An exposed tryptophan on a strand is the landmark of this site, with leucine and glutamine beside it, a helix carrying a tyrosine on one flank, and loops on the other. It belongs to a thioredoxin domain-containing protein from Bowmanella, and the binder facing it is a nanobody of 124 residues. Both chains are numbered sequentially from their first residue, so the nanobody numbers follow no antibody scheme.

Target sequence: MKVQFIVPLLLLLSGCMMTAEDAPSQSPERSNGQADTPAPTSRSLLLEDPAFRAEYEAYVPSRDELRKMTALRGKGVLVFYGDWCHDSKREVPRLLKLLDESQVNPAWLQLVPVDRNKQEPSGLYKQYKLRYTPTIIVLDQGIETHRMVERPKHSMASDLTGL
Starting binder sequence: QVQLVESGGGLVQAGGSLKVSCAASGRTIILYDLAWFRQAPGKEREFVSGIDLLLRTKYADSVKGRFTISRDNTKNTVSLQMDSLKPEDTAVYYCAARYPYDDDDLPSDRDYYWGQGTQVTVSS

A model of the two together, with the target as the first chain:
């Protein structure tokens, strides 16, 4: 017997930082409909979840980060996240708080929830080569210019703007 | 910017079927929310069906169960299969595209890029 049942942990497979094995992508399987509520694709529904809201409320952006966020004006923002994922619960609300406090409106923002195998039905995860959650992608008129993978290398604002 | 051209309109008997298609150019549609609207003579343009970039669909109540929207991102097209057509389905059908909004309601027509439309006529 292989050790792969360790993975049941899938359970976590645990957290967002672990390498996940590809699973059969059966997300369109709407088996009987008594399904769990899908993870939110809008910021208002996301922030109804207490874990996401608590991080949003607790995060205090630095003045330097707020200045850098102005470079996102007019850009598209694509956010791959898991509602099961600790790193997503930390970083996605912080992005939203940065946008609100800087008063920067991107041209659009789309939350894309993924399952524990980092997949979702539209295939966007494959198009953008998703490997870790969260992944935040900045696009200028449809062309990717920056991304933050899992957590900032410098700061979120710096990673997303290159400043 | 995205440009949209509809095709496939025509005359069809009540109870019949017709498929209209929309070819996009200038940009890929993969990041767009796509929709069909229609306008009958003397009436306001109304939402018919939408399909977002996450492949979720919405339908006006008057067409649920009869119309099916689909998109093909590799061919850069969106289509509307219309079955069980009725004379009240007679209209100019417009393809529309927009970048996503954080909005759970039916889309407003103010933020769309529009095609020129294709006429669908359903005879009794």
């Amino acid at each position: 017997m292989k050790v792969q049942f360790i993975v049941p942990l899938l359970l976590l497979l645990s957290g967002c930082m672990m390498t996940a094995e590809d699973a059969p992508s059966q997300s369109p399987e709407r088996s009987n409909g008594q399904a769990d509520t899908p993870a939110p694709t809008s910021r208002s529904l996301l922030l109804e979840d207490p874990a996401f809201r608590a991080e949003y409320e607790a995060y205090v952006p630095s003045r330097d980060e707020l200045r850098k966020m102005t470079a996102l004006r007019g850009k598209g923002v694509l956010v791959f996240y898991g509602d099961w994922c600790h790193d997503s619960k930390r970083e996605v609300p912080r992005l939203l708080k940065l946008l609100d406090e800087s008063q920067v409106n991107p041209a659009w923002l789309q939350l894309v929830p993924v399952d524990r195998n980092k997949q979702e039905p539209s295939g966007l995860y494959k198009q953008y080569k998703l490997r870790y959650t969260p992944t935040i992608i900045v696009l200028d008129q449809g062309i990717e210019t920056h991304r933050m993978v899992e957590r900032p290398k410098h700061s979120m604002a710096s990673d997303l703007t290159g400043l | 910017q995205v440009q949209l051209v509809e095709s496939g309109g025509g005359l069809v008997q009540a109870g019949g079927s017709l498929k209209v298609s929309c070819a996009a150019s200038g940009r890929t549609i993969i990041l767009y929310d796509l929709a069909w609207f229609r306008q009958a003579p003397g009436k306001e343009r109304e939402f018919v069906s939408g399909i977002d970039l996450l492949l979720r669909t919405k339908y006006a109540d008057s067409v649920k169960g009869r119309f099916t929207i689909s998109r093909d991102n590799t061919k850069n097209t969106v289509s509307l299969q219309m079955d069980s057509l009725k004379p009240e389905d007679t209209a100019v059908y417009y393809c529309a595209a927009r970048y996503p909004y954080d909005d759970d309601d039916l889309p407003s027509d103010r933020d769309y890029y529009w095609g020129q439309g294709t006429q669908v006529t359903v005879s009794s």

The tryptophan is Trp108 of the target. In the starting design, three binder residues meet it: Leu31 in CDR1, and Tyr99 and Pro100 in CDR3. Leu31 also reaches the target's Tyr128, while Ile30 lies against Leu124 and Gln127. From CDR2, Leu53 covers Gln110 and Leu124, Leu54 covers Thr41 and Val112, Leu55 meets Ser122, and Arg56 hydrogen-bonds to Thr41. Asp102 in CDR3 sits against Ser42 and hydrogen-bonds to the backbone of Arg43. Each round below makes two swaps in the best design so far, called the reference. Everything said here about structure and binding is computed, not measured.

The first round pairs Arg27Leu in CDR1 with Leu55Lys in CDR2. In the reference, Arg27 makes only slight contact with the target's Gln141, and Leu55 rests on Ser122. With Arg27Leu and Leu55Lys in place, binding to the target is predicted to be far weaker than for the reference, which stays unchanged. The model finds no arrangement it trusts, so new contacts cannot be read. Lysine puts a charge where a nonpolar side chain sat, which may be part of the cost.

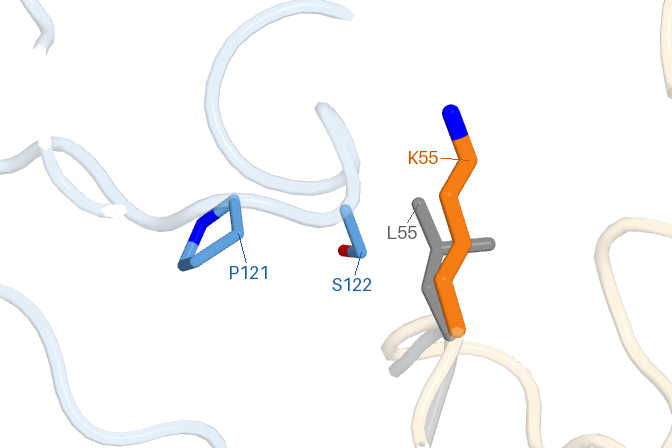
Close-up of Leu55Lys laid onto the earlier design's pose, near target residues Pro121 and Ser122, with the old side chain gray, the new one orange and the target's residues blue. These views use one predicted model apiece and draw its polar contacts as dashes; some don't hold up in repeat predictions, and the text doesn't count them.

Round two combines Leu53Phe in CDR2 with Asp104Gln in CDR3. Leu53 covers the target's Gln110 and Leu124; Asp104 lightly touches Ser42 and Leu45. The Leu53Phe and Asp104Gln variant is predicted to lose a great deal of affinity for the target, and the reference stands. Again the complex has no reliable placement. Phenylalanine is nonpolar like leucine but bulkier, so a poor fit in size is a plausible contributor.

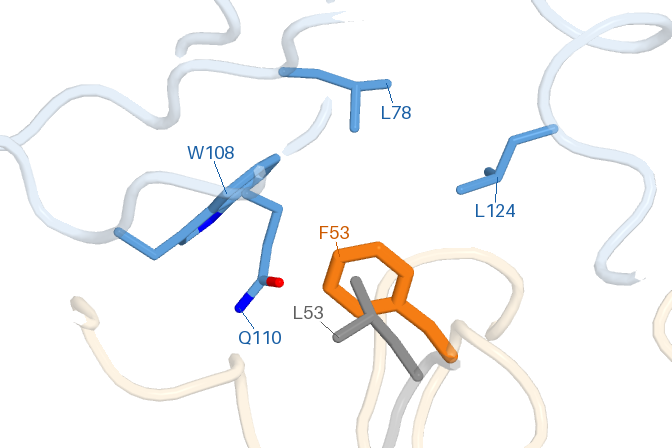
Close-up of Leu53Phe with target residues Leu78, Trp108, Gln110 and Leu124.

In round three the swaps are Leu31Ala and Leu53His. Leu31 bridges the target's Trp108 and Tyr128, and Leu53 again covers Gln110 and Leu124. Model output for Leu31Ala with Leu53His: severely impaired binding to the target, so neither is kept. No dependable pose emerges. Alanine offers much less nonpolar surface than leucine, and histidine is more polar; either change could weaken this greasy contact.

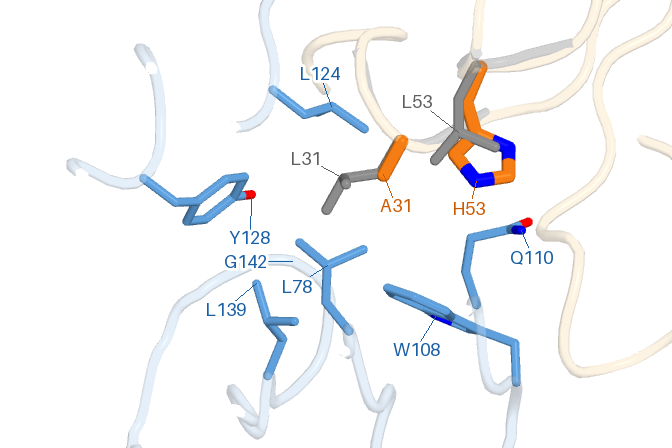
Close-up of Leu31Ala and Leu53His laid onto the earlier design's pose, with target residues Leu78, Trp108, Gln110, Leu124, Tyr128, Leu139 and Gly142.

The fourth round takes Leu55Ser together with Pro100Val. Leu55 lies on the target's Ser122, and Pro100 on Trp108. Binding of the nanobody after Leu55Ser and Pro100Val is predicted to be far worse than that of the reference, which carries on as before. The model cannot settle where the variant sits. Valine is still nonpolar but lacks proline's rigid ring, and that loss of rigidity may matter at position 100.

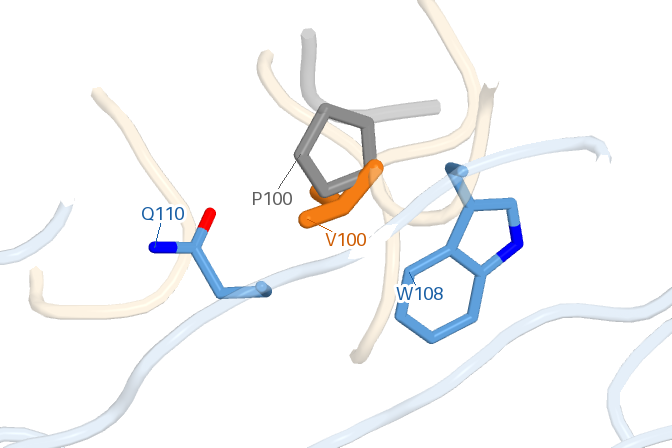
Close-up of Pro100Val laid onto the earlier design's pose, with target residues Trp108 and Gln110.

Round five stays within CDR3: Tyr99Ala and Asp102Pro. Tyr99 lies against the target's Trp108, while Asp102 sits on Ser42 and hydrogen-bonds to the backbone of Arg43. As far as binding the target goes, Tyr99Ala with Asp102Pro is predicted to be strongly detrimental, and the reference is retained. Here the contacts can be read. Ala99 holds nothing on the target steadily, Pro102 only grazes Leu109, and Leu55 picks up Pro121. The likely loss is twofold: an aromatic ring at Trp108 and a polar, charged group near Arg43.

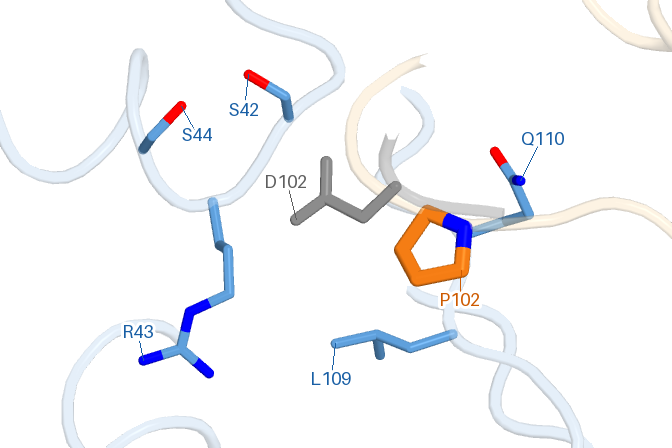
Close-up of Asp102Pro with target residues Ser42, Arg43, Ser44, Leu109 and Gln110.

Round six brings Pro100Gly and Ser108Gly, both in CDR3. Pro100 rests on the target's Trp108; the binder's Ser108 has no lasting contact with the target. Benchmarked against the reference, the Pro100Gly and Ser108Gly variant is predicted to rank far lower for binding, and it is dropped. Its pose is too uncertain to interpret. Glycine has no side chain to set against the tryptophan and makes a loop more flexible, which may explain some of the fall.

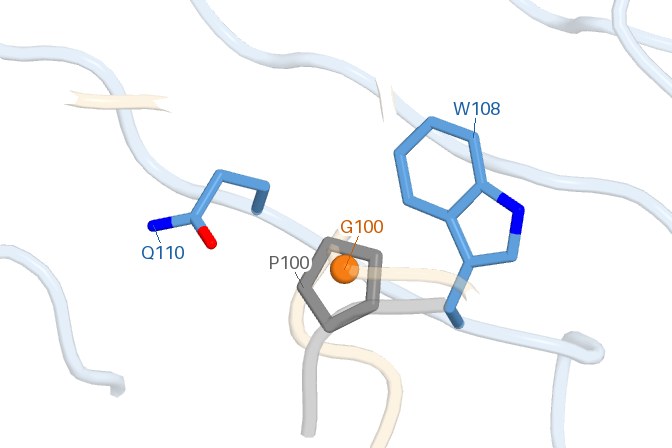
Close-up of Pro100Gly laid onto the earlier design's pose, with target residues Trp108 and Gln110.

Leu53Phe returns in round seven, now beside Asp102Glu. Leu53 still covers the target's Gln110 and Leu124, and Asp102 still engages Ser42 and the backbone of Arg43. With Leu53Phe and Asp102Glu in place, binding to the target is expected to be far weaker than for the reference, which remains in use. No trustworthy contacts are available. Glutamate keeps the negative charge on a longer side chain, so charge loss cannot be the reason; the extra bulk of phenylalanine remains a candidate.

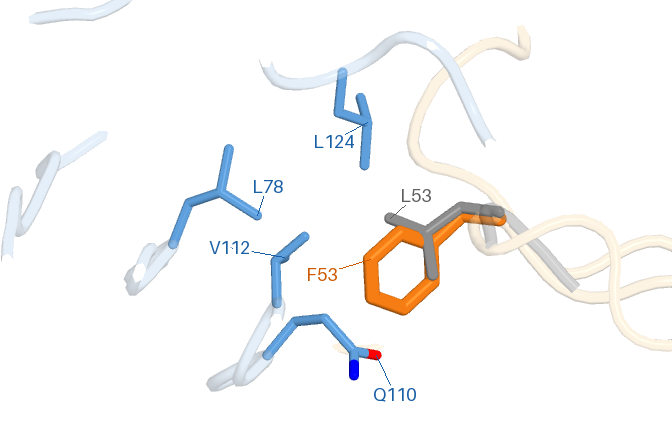
Close-up of Leu53Phe laid onto the earlier design's pose, with target residues Leu78, Gln110, Val112 and Leu124.

Round eight joins Leu53Met to Pro100Phe. The residues replaced are the leucine over the target's Gln110 and Leu124 and the proline on Trp108. The Leu53Met and Pro100Phe variant is predicted to lose much of its affinity for the target, and the reference holds. Once more, the modelled complex is unsettled. Both newcomers are nonpolar, so polarity is not the problem; side-chain size and shape are likelier causes.

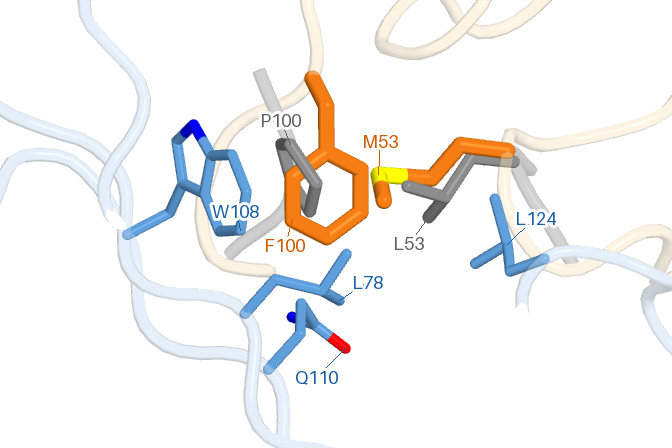
Close-up of Leu53Met and Pro100Phe with target residues Leu78, Trp108, Gln110 and Leu124.

Round nine changes two neighbours in CDR3: Tyr101Phe and Asp102Tyr. Tyr101 has no lasting contact with the target, and Asp102 has its place at Ser42 and Arg43. Model output for Tyr101Phe with Asp102Tyr: improved binding to the target, and this variant becomes the new reference. Tyr102 now spreads over the target's Leu99, Asn105, Pro106 and Leu109, Phe101 lightly touches Trp108 and Leu109, and Leu55 gains Pro121. A large aromatic side chain probably suits this largely nonpolar patch, though the pairing leaves each swap's share open.

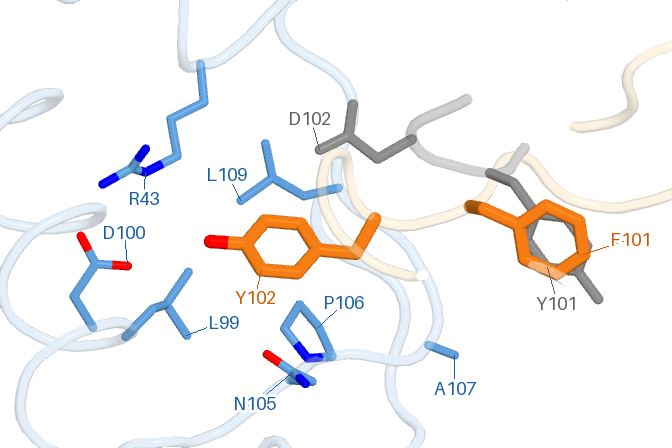
Close-up of Asp102Tyr and Tyr101Phe, with the old binder laid onto the new pose and target residues Arg43, Leu99, Asp100, Asn105, Pro106, Ala107 and Leu109.

Round ten sets Tyr32Phe in CDR1 beside Tyr102Asp, which restores the starting residue at 102. Tyr32 has no steady contact with the target, whereas Tyr102 covers Leu99, Asn105, Pro106 and Leu109. Binding of the nanobody after Tyr32Phe and Tyr102Asp is predicted to be on par with that of the reference, so the reference does not change. Phe32 still touches nothing steadily, and Asp102 only brushes Arg43, but Tyr99 gains Gly142. That gain may offset part of the lost contact; how much Tyr102 contributes is therefore uncertain.

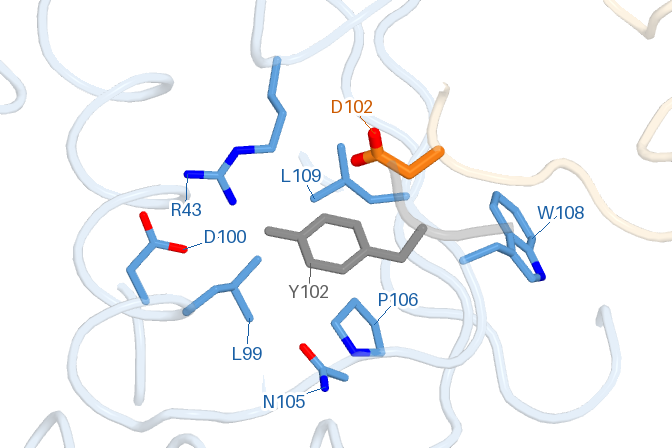
Close-up of Tyr102Asp with target residues Arg43, Leu99, Asp100, Asn105, Pro106, Trp108 and Leu109.

Round eleven pairs Pro100Gly with Phe101Tyr, the latter restoring the starting residue at 101. Pro100 lies on the target's Trp108, and Phe101 makes slight contact with Trp108 and Leu109. As far as binding the target goes, Pro100Gly with Phe101Tyr is predicted to be highly detrimental, and both are left behind. The predicted pose is not firm enough to show contacts. Glycine again removes the side chain facing the tryptophan, a plausible part of the loss.

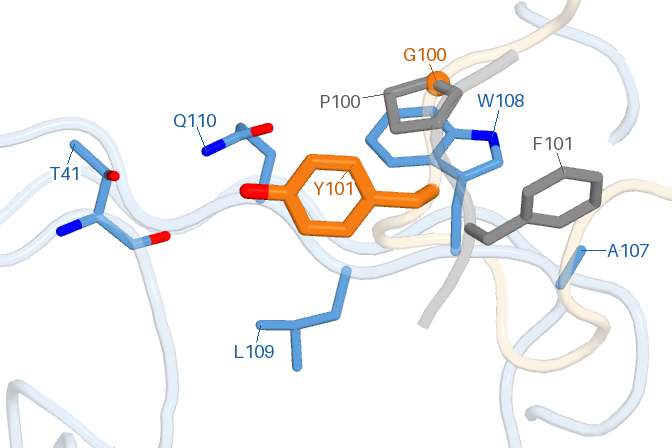
Close-up of Phe101Tyr and Pro100Gly laid onto the earlier design's pose, with target residues Thr41, Ala107, Trp108, Leu109 and Gln110.

Round twelve makes two swaps in CDR2, Leu53Arg and Arg56Lys. Leu53 covers the target's Gln110 and Leu124, and Arg56 both lies against Thr41 and hydrogen-bonds to it. Benchmarked against the reference, the Leu53Arg and Arg56Lys variant is predicted to rank far lower for binding, and the reference is kept. The model offers no secure geometry. Since lysine preserves the positive charge at 56, the charge newly placed on the nonpolar surface at 53 is the more obvious suspect.

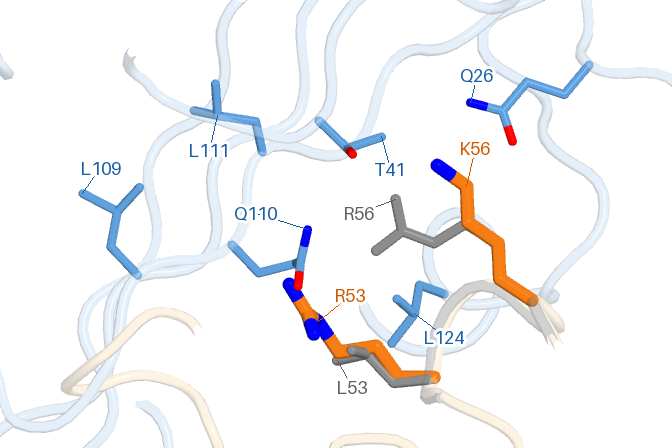
Close-up of Leu53Arg and Arg56Lys laid onto the earlier design's pose, with target residues Gln26, Thr41, Leu109, Gln110, Leu111 and Leu124.

Round thirteen tries Leu31Ile with Arg56Thr. In the current reference, Leu31 touches the target's Trp108, Tyr128 and Gly142, and Arg56 holds Thr41. With Leu31Ile and Arg56Thr in place, binding to the target is predicted to be weaker than for the reference, plainly but not drastically, and the reference continues. Ile31 keeps Trp108 and Tyr128 but gives up Gly142; Thr56 has no steady contact at all. Threonine is shorter than arginine, which probably accounts for the lost hold on Thr41.

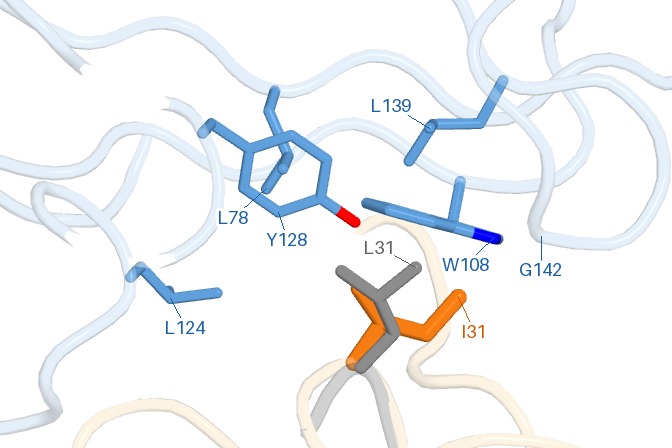
Close-up of Leu31Ile with target residues Leu78, Trp108, Leu124, Tyr128, Leu139 and Gly142.

Round fourteen introduces Leu31Asn and Asp103Arg. Leu31 has the same three partners as before, and Asp103 lightly touches the target's Ser42, Arg43 and Ser44. The Leu31Asn and Asp103Arg variant is predicted to lose affinity for the target heavily, leaving the reference in place. The binder shifts. Asn31 retains only Trp108, while Arg103 lies against Arg43 and forms a salt bridge with Asp100. Tyr102 gains Leu96 and Arg43, including a backbone-to-backbone hydrogen bond with the latter, but Leu54 loses Thr41 and Leu55 loses Pro121. The new salt bridge evidently does not make up for the rest, perhaps because Arg103 also meets a like charge in Arg43.

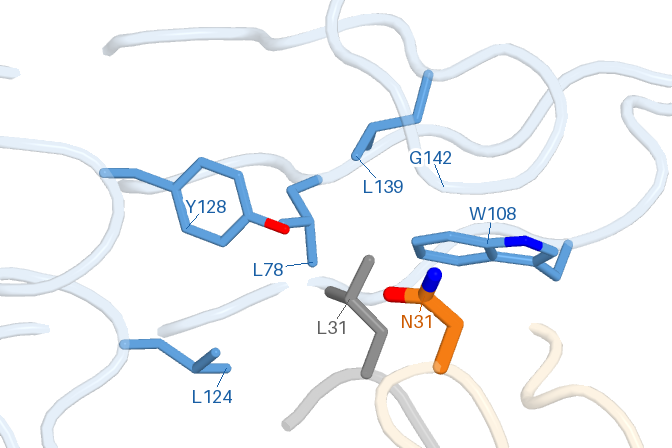
Close-up of Leu31Asn with target residues Leu78, Trp108, Leu124, Tyr128, Leu139 and Gly142.

Round fifteen couples Leu54Tyr with Asp104Thr. Leu54 now covers the target's Thr41, Gln110 and Val112; Asp104 has no steady partner. Model output for Leu54Tyr with Asp104Thr: badly impaired binding to the target, and the reference persists. Where the variant would sit remains unclear. Tyrosine is larger than leucine and carries a polar hydroxyl, so it may not fit the space leucine fills.

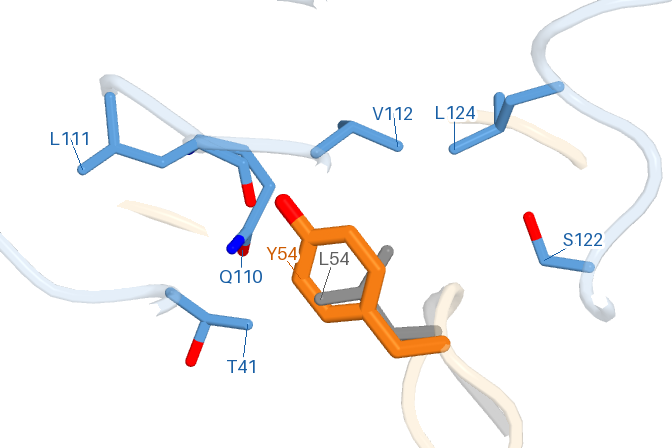
Close-up of Leu54Tyr laid onto the earlier design's pose, with target residues Thr41, Gln110, Leu111, Val112, Ser122 and Leu124.

Round sixteen puts serine at two positions: Asp52Ser in CDR2 and Phe101Ser in CDR3. Asp52 has no steady contact with the target, and Phe101 only skims Trp108 and Leu109. Binding of the nanobody after Asp52Ser and Phe101Ser is predicted to be better than that of the reference, and the variant takes over that role. Ser52 still lacks a steady contact, and Ser101 skims the same two residues as before. These contacts do not explain the gain.

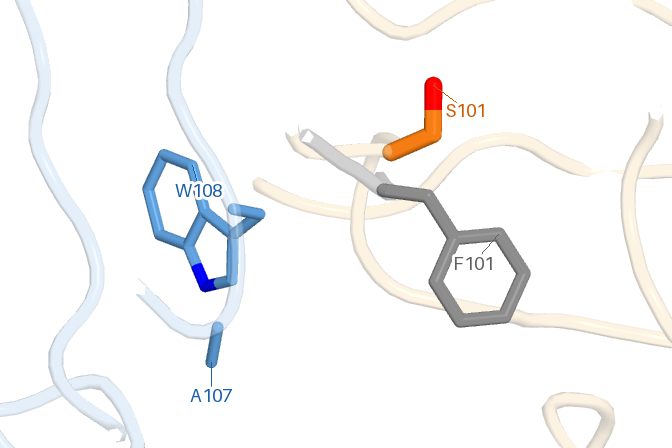
Close-up of Phe101Ser with target residues Ala107 and Trp108.

Round seventeen exchanges Arg56Gln and Pro100Lys. Arg56 holds the target's Thr41, and Pro100 rests on Trp108. As far as binding the target goes, Arg56Gln with Pro100Lys is predicted to be severely detrimental, and the reference is unchanged. The pose moves: Gln56 settles on Pro38 and Ala39, and Lys100 merely brushes Gln110. Arg27 loses its hydrogen bond to the backbone of Gln141, Leu31 loses Tyr128, and Leu54 loses Thr41. A flexible, charged lysine is probably a poor substitute for proline beside tryptophan.

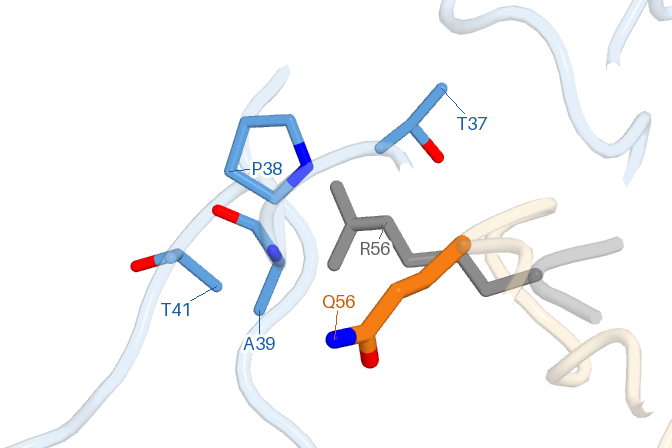
Close-up of Arg56Gln with target residues Thr37, Pro38, Ala39 and Thr41.

The best design overall is the one from round sixteen. It differs from the start by Asp52Ser, Tyr101Ser and Asp102Tyr, and its predicted binding is far better.

Final binder sequence: QVQLVESGGGLVQAGGSLKVSCAASGRTIILYDLAWFRQAPGKEREFVSGISLLLRTKYADSVKGRFTISRDNTKNTVSLQMDSLKPEDTAVYYCAARYPSYDDDLPSDRDYYWGQGTQVTVSS

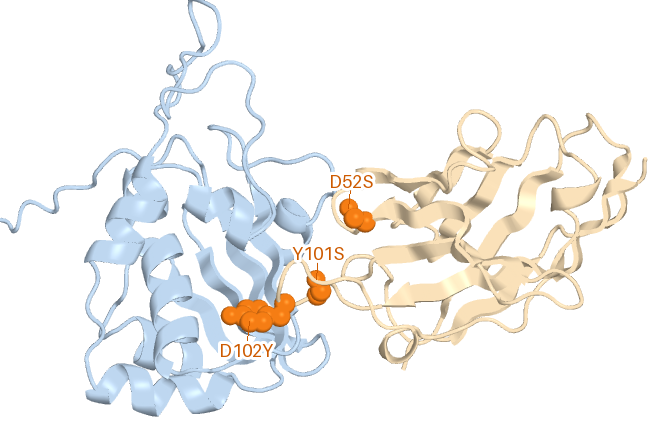
The whole final complex, with the target pale blue, the binder pale orange and the side chains that differ from the start shown as orange spheres.

What this target seems to want is a mostly nonpolar surface built around its Trp108. The predictions favor leucine at 31, 53, 54 and 55, tyrosine at 99 and proline at 100. At 53, phenylalanine, histidine, methionine and arginine all appear in much weaker variants; at 100, so do valine, glycine, phenylalanine and lysine. Being nonpolar is therefore not enough, and size and shape seem to count. Arginine is favored at 56, where it holds Thr41, and no variant with lysine, threonine or glutamine there does as well. Aspartate at 104 is worth keeping, since it hydrogen-bonds to Ser44 in the final model, although both of its replacements were tested beside a changed leucine. Tyrosine at 102 gives broad contact with Asn105, Pro106, Trp108 and Leu109, yet aspartate there came out level in one pairing, so its advantage is unsure. Serine at 52 and 101 belongs to the best design for reasons the contacts do not reveal. The predictions advise against placing charge or extra bulk among the CDR2 leucines, loosening the proline at 100, or adding positive charge near Arg43. Because every round changed two residues at once, these remain leanings for single positions, not proofs.